Side-chain recognition between a minibinder and a bacterial DUF2251 protein

The target was a bacterial DUF2251 domain-containing protein.

Target sequence: MTILVTLQAQLIVGEAQVIKSLAPEGMLAAVFEDDGRTGYFYALDESVEGNPILDAVHIYNVEDISDAHIPSDVKIGWSEDSQKCVLLINGYPHAAFDFVGKNGYCRSGYPPPINKVWSVSGHEWSDSVDDFFR

Starting binder sequence: QLSPSAERFLQYLIGNVGLESEEDIRLVREAFELLAAGDPAARELYETMSDDAKIVVDHFIRYLKHSGEIQ

Predicted structure:
């Protein structure tokens, strides 16, 4: 499955930053945010009135990153059909959203499931997620 | 006041639980204003909430601890 990199930026972990990527087609979007303490990745539907946020997954706690002062390469990529996206940091997939399956994935598995619609079984990464983008 | 990032996560929680009552949303926000002020009335307000509002509060407290914003 081909990935279209729609956003590329440098990230200094712990420096506040909001990075938004729009899907190639439609009104779906993904947002990475480092707020100075944590990194989070959000799935959005921009066509929704009011609250566009569909899902959230944890990426890192800044205090846990030993090389925080060294810039990282961050990319957000989308499948050609705009159904899936991935967050890459230094080429490594840290998170993904499947907008058709309504599930988010991250390496920490946080947050736990609370929901009746998205990520009802939680956010744990599995080898099947690696196949989204191969 | 909540930081933009905390506000974003709170919006995620409100949407995921399906909390639609404007009164419930107001009570949730008031409870966190009281908590930030160190005001014990936050606990009393929590006890008056609907089950869904309590779920939002419980998960948001876990977020705040997980992110290091509170202990």
């Amino acid at each position: 499955m081909t990935i279209l990199v729609t956003l590329q930026a440098q990230l200094i972990v712990g420096e506040a930053q909001v990075i938004k990527s729009l899907a190639p087609e439609g009104m779906l979007a993904a947002v990475f945010e480092d707020d100075g303490r944590t990194g989070y990745f959000y799935a959005l539907d921009e066509s929704v009135e009011g609250n566009p946020i569909l899902d959230a997954v944890h990426i890192y706690n800044v205090e846990d990153i030993s090389d925080a002062h060294i810039p990282s390469d961050v990319k957000i990529g989308w499948s050609e059909d705009s159904q899936k996206c991935v967050l890459l940091i230094n080429g490594y997939p840290h998170a993904a959203f499947d907008f058709v399956g309504k599930n988010g994935y991250c390496r920490s598995g946080y947050p736990p499931p609370i929901n009746k619609v998205w990520s009802v079984s939680g956010h744990e990464w599995s080898d099947s997620v690696d196949d989204f983008f191969r | 006041q909540l930081s933009p990032s905390a506000e974003r996560f709170l919006q995620y929680l409100i949407g995921n639980v399906g909390l639609e009552s404007e009164e419930d949303i107001r009570l949730v926000r008031e409870a966190f204003e009281l908590l930030a002020a160190g005001d014990p009335a936050a606990r009393e307000l929590y006890e008056t909430m609907s089950d869904d509002a309590k779920i939002v509060v419980d998960h948001f407290i876990r977020y705040l601890k997980h992110s290091g914003e509170i202990q």

Every structure and outcome described here came from a computational prediction, and none from a laboratory measurement.

1. With R8G swapped in, the binder ended up far weaker in prediction than the starting design. R8, in the binder's first helix, had formed a salt bridge with target E33 and rested against target Y42. Glycine has no side chain to do either and also tends to destabilize helices, and the variant could not be placed reliably on the target. The starting design remained the current lead.

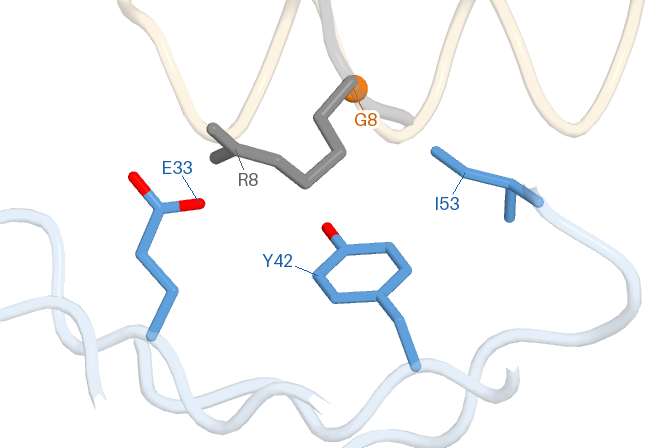
R8G beside target E33, Y42 and I53, with the old side chain in gray, the new residue in orange and the target's residues in blue. Each close-up shows one of several predicted models, with close polar atoms joined by dashes; the text counts only contacts that most of the models share.

2. Predicted binding by the N16Q variant far surpassed that of the current lead. N16, in the first helix, had touched only target I114. Glutamine kept that contact, hydrogen-bonded to the backbone of target L54, and met target N115 with both packing and a hydrogen bond. Elsewhere, binder H66 gained a backbone hydrogen bond with target N61. The extra methylene probably brought the amide within reach of new partners, and this design became the current lead.

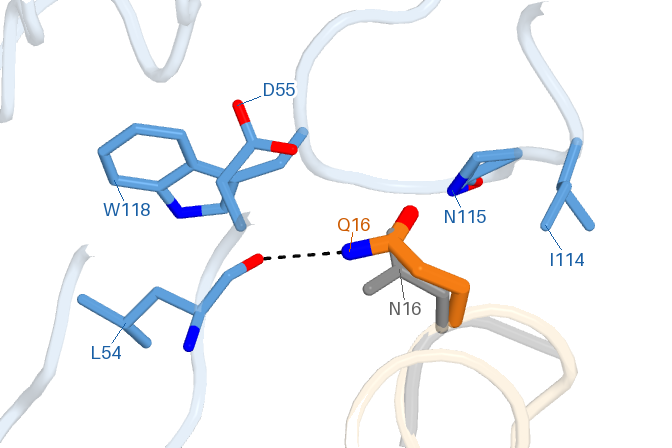
N16Q with target L54, D55, I114, N115 and W118.

3. Introduced into the binder, F9W gave a predicted affinity that was severely compromised. In the first helix, F9 had lain against target Y40, A56 and P111. Tryptophan kept these neighbors, added target Y42, V57 and Y110, and hydrogen-bonded to Y42. Other first-helix residues also gained packing, while binder H66 lost its bond to target N61. The mostly richer contacts did not explain so large a loss, although the bulkier ring may have shifted the binder's seating. F9 was retained.

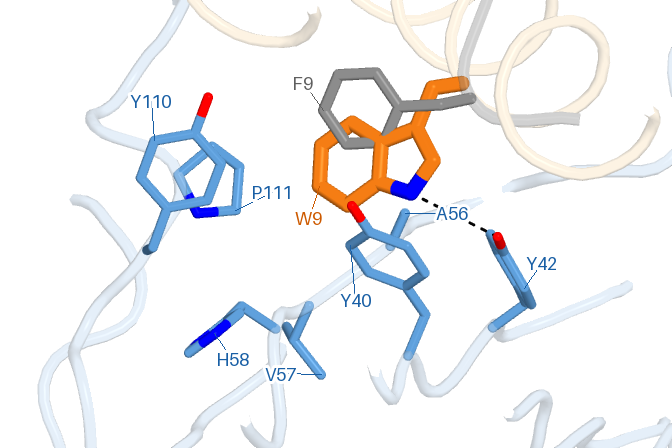
F9W among target Y40, Y42, A56, V57, Y110 and P111.

4. When the binder took on R8I, the result was a large loss of predicted binding. Isoleucine still leaned on target Y42 but could not replace the salt bridge to target E33. Hydrophobic contact alone therefore seemed insufficient here, which suggested that the missing charge had mattered for glycine too. The mutation was dropped.

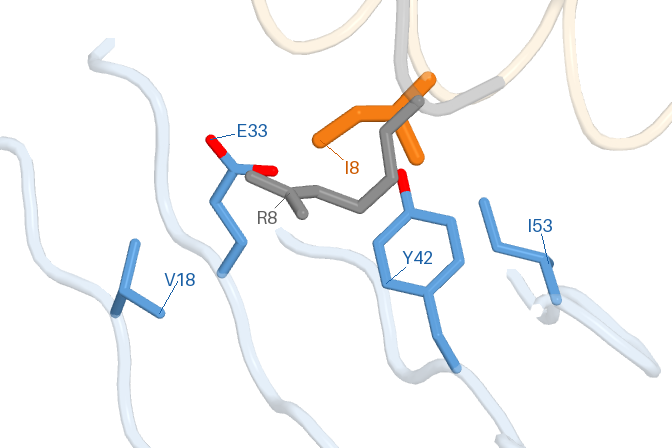
R8I near target V18, E33, Y42 and I53.

5. In the model, S67R appeared to leave the binder better at binding the target. S67, in the fourth helix, had only grazed target R37, T38 and N61. Arginine formed a salt bridge with target D35, hydrogen-bonded to T38, and lay against both T38 and R37. These gains apparently outweighed the cost of approaching the positive charge of R37. The current lead now carried N16Q/S67R.

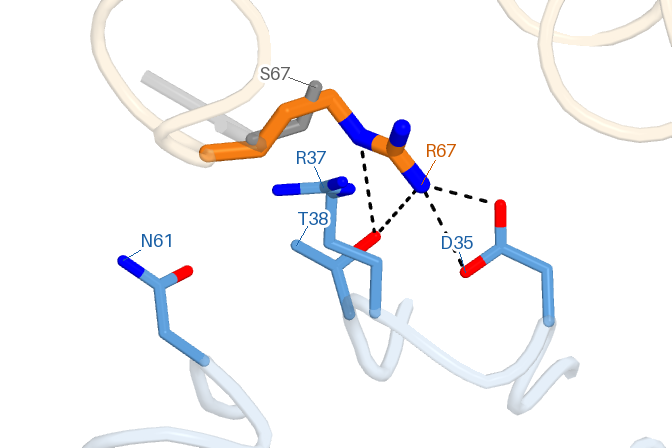
S67R with target D35, R37, T38 and N61.

6. Swapping in S5A produced a design predicted to bind much like the current lead. The first-helix serine had touched target D35 and hydrogen-bonded to it. Alanine kept the contact without the bond, and binder R8 lost its packing against target I53. The hydroxyl seemed to add little, as is common when water can supply an equivalent hydrogen bond. S5 stayed in place.

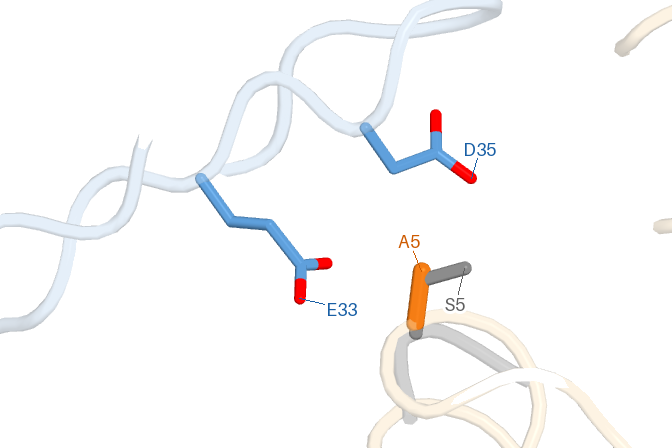
S5A beside target E33 and D35.

7. Computed binding by the H66I variant trailed far behind that of the current lead. H66, in the fourth helix, had sat against target H58 and Y110 and made a backbone hydrogen bond with target N61. Isoleucine kept only Y110, and binder Y63 lost its backbone hydrogen bond with that residue. New contacts from binder R62 and R67 evidently did not compensate. A branched aliphatic group was probably a poor substitute for the flat, polar ring, and H66 was kept.

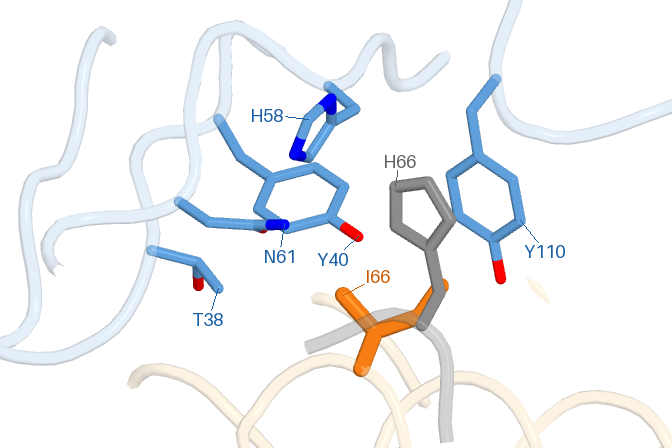
H66I among target T38, Y40, H58, N61 and Y110.

8. Once introduced, E69Y sharply reduced the expected affinity. E69, in the loop after the binder's fourth helix, had rested against target R37. Tyrosine preserved that contact and hydrogen-bonded to target D35, but binder R67 traded its packing on R37 for target Y40, and binder H66 lost its bond to target N61. The glutamate, which had formed a salt bridge with R37 in the starting design, may have eased the repulsion between the neighboring arginines. The current lead was unchanged.

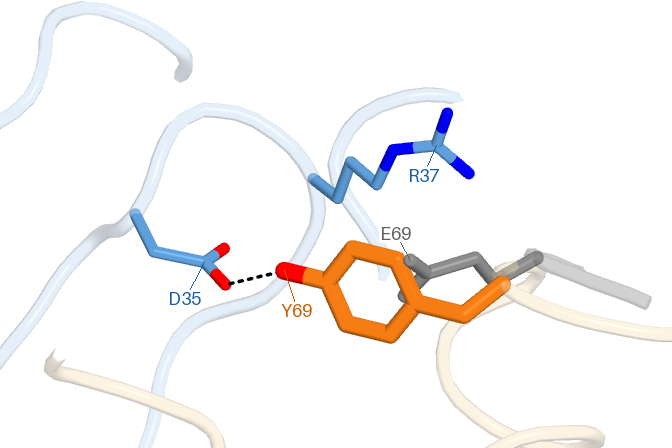
E69Y with target D35 and R37.

9. Giving the binder H66D resulted in a large loss of modelled binding. Aspartate made only glancing contact with target N61 and Y110, giving up the histidine's packing and hydrogen bond. Backbone hydrogen bonds from binder Y63 to target Y110 and from binder G68 to target R37 also disappeared, though binder Y12, R62 and R67 gained contacts. Taken with the isoleucine result, this suggested that neither polarity nor hydrophobic bulk alone could stand in for histidine. The mutation was set aside.

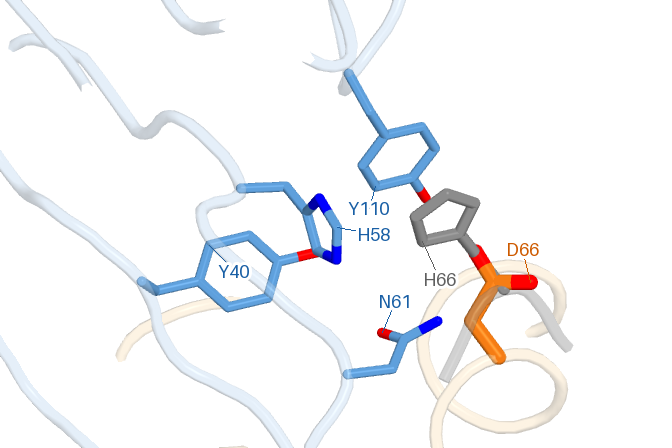
H66D near target Y40, H58, N61 and Y110.

10. As modelled, F9Q left the binder better at binding the target than the current lead. The phenylalanine's packing against target Y40 and P111 gave way to a hydrogen bond from glutamine to target Y42. Next door, binder R8 gained packing against target V18 and E33. Tryptophan had also bonded to Y42, so that bond alone was an unlikely explanation; the slimmer glutamine may have made it while letting R8 settle more closely. F9Q/N16Q/S67R became the current lead.

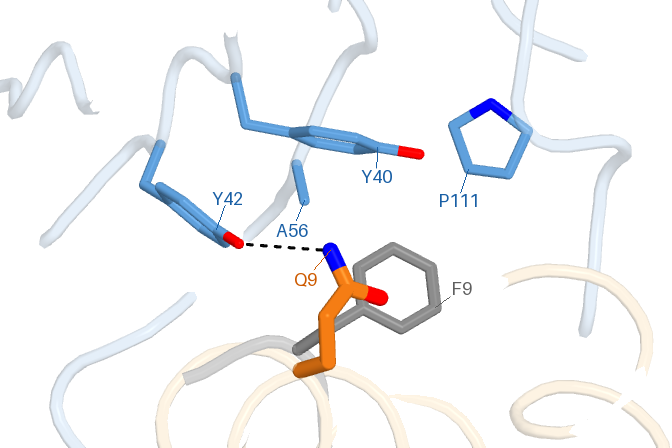
F9Q with target Y40, Y42, A56 and P111.

11. With Q11F swapped in, predicted binding ended up about level with that of the current lead. At this first-helix position, glutamine and phenylalanine both touched target N51 and I53 and made a backbone hydrogen bond with N51. A bond made through the main chain can survive a change of side chain, which probably accounted for the tolerance. Q11 was retained.

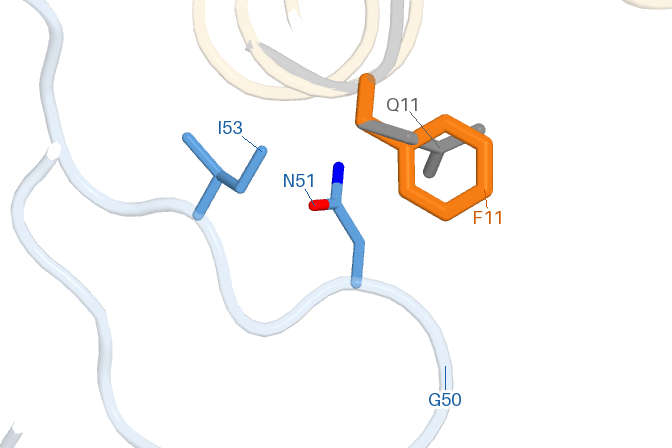
Q11F beside target G50, N51 and I53.

12. Predicted binding by the R67Y variant fell far short of that of the current lead. Arginine had supplied a salt bridge to target D35 and a hydrogen bond to target T38, whereas tyrosine yielded no dependable bound arrangement. Because the original serine had been tolerated, lost charge was probably only part of the cause, and the rigid ring may also have fitted poorly. R67 was kept.

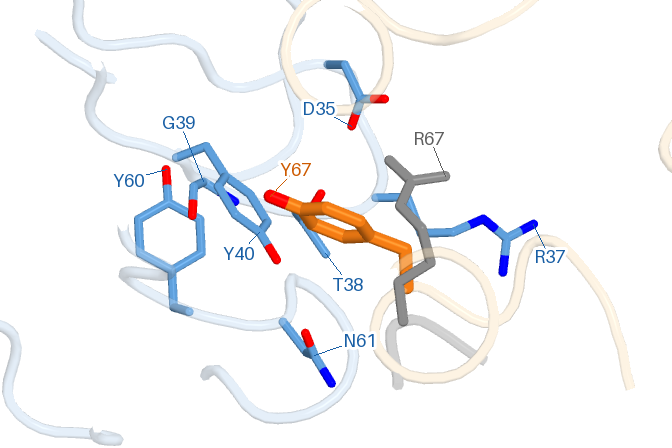
R67Y, laid onto the earlier design's pose, with target D35, R37, T38, Y40, Y60 and N61.

13. Introduced into the current lead, Q9V greatly compromised the computed affinity. Valine could not reproduce the glutamine's hydrogen bond to target Y42, and the binder's position on the target became uncertain. Short, branched and less suited to a helix, valine probably offered neither the polar reach of glutamine nor the broad surface of phenylalanine. It was not carried forward.

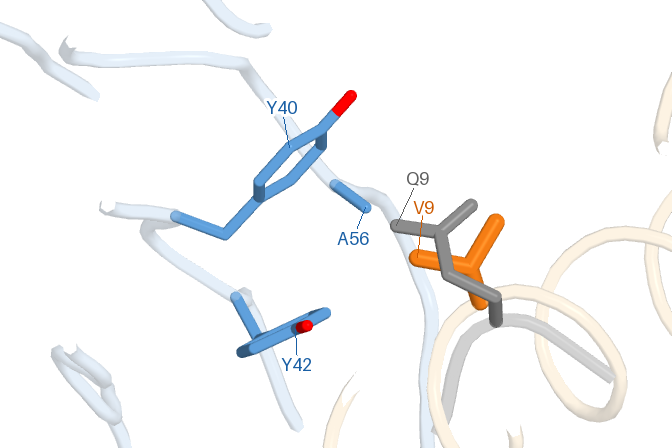
Q9V near target Y40, Y42 and A56.

14. When the binder took on R8A, a steep loss of predicted binding followed. By this stage R8 lay against target V18, E33, Y42 and I53 while holding its salt bridge to E33, and with alanine no convincing complex emerged. Since alanine favors helices, the result pointed to the missing arginine side chain, more than to helix stability, as the problem shared with glycine and isoleucine. R8 remained.

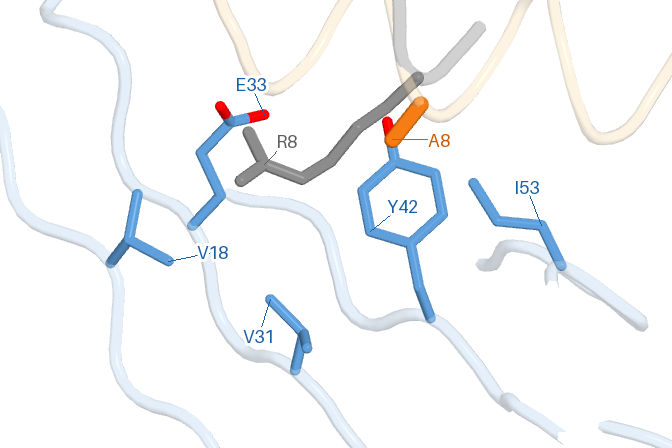
R8A, superimposed on the earlier design's pose, with target V18, V31, E33, Y42 and I53.

15. In the model, Q9D appeared to leave the binder far worse at binding the target. Glutamine had reached target Y42, but the aspartate variant was placed too uncertainly for its contacts to be read. The shorter side chain may have fallen short of Y42 while putting a charge in largely aromatic and nonpolar surroundings, where shedding water is costly. Q9 was kept.

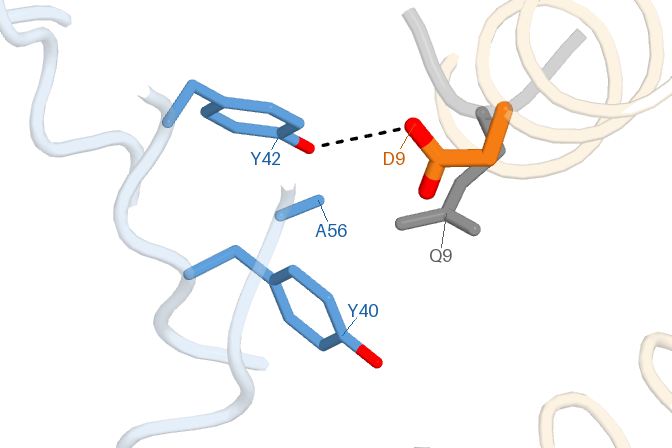
Q9D with target Y40, Y42 and A56.

16. Predicted binding by the Q11A variant resembled that of the current lead. Alanine lost the packing against target N51 but kept the backbone hydrogen bond with it, along with the contact with target I53. As with phenylalanine, the identity of the side chain seemed to matter little, and the mutation was not adopted.

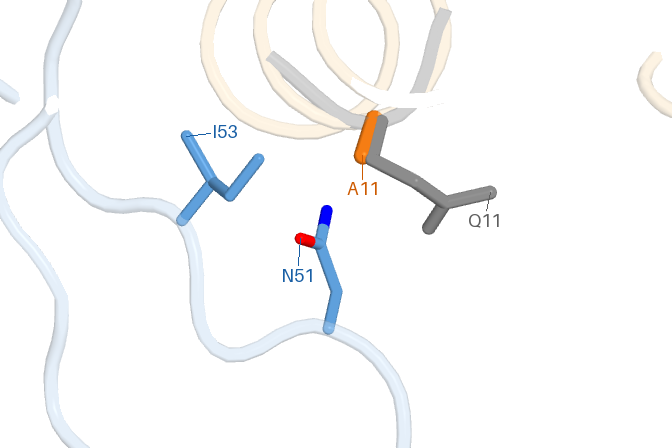
Q11A beside target N51 and I53.

The best design overall was design 10, carrying F9Q/N16Q/S67R. It was predicted to bind far better than the starting design, and its interface was modelled with confidence.

Final binder sequence: QLSPSAERQLQYLIGQVGLESEEDIRLVREAFELLAAGDPAARELYETMSDDAKIVVDHFIRYLKHRGEIQ

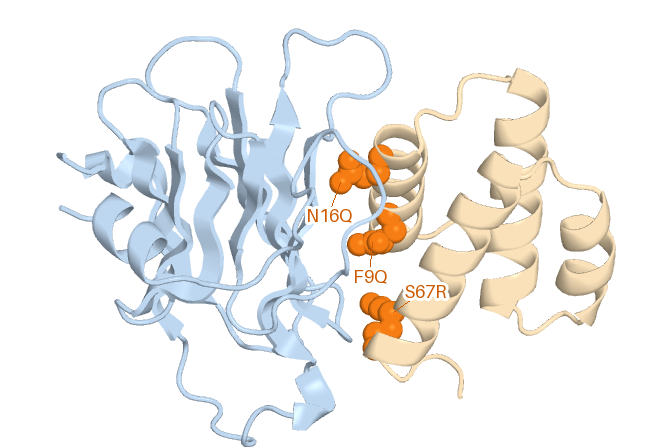
The whole final complex, with the target in pale blue, the binder in pale orange and the side chains changed by F9Q/N16Q/S67R as orange spheres.

The predictions favored a binder that met this target through its first and fourth helices, using long polar side chains. On the first helix, they favored arginine at position 8 to pair with target E33, glutamine at 9 to reach target Y42, and glutamine at 16 against target I114, although the hydrogen bonds first seen for Q16 were absent from the final model. On the fourth helix, they favored histidine at 66 against target H58 and Y110 and arginine at 67 against target D35 and T38, followed by a loop glutamate at 69 near target R37. Binder Y12 and Y63 supplied aromatic packing but were never varied, while position 5 tolerated alanine and position 11 tolerated both alanine and phenylalanine.

The predictions argued against removing the binder's R8, and against tryptophan, valine or aspartate at 9, isoleucine or aspartate at 66, and tyrosine at 67 or 69. Added bulk alone brought no predicted benefit: the favored side chains appeared to combine suitable length with a charge or hydrogen-bonding group matched to the nearby target surface.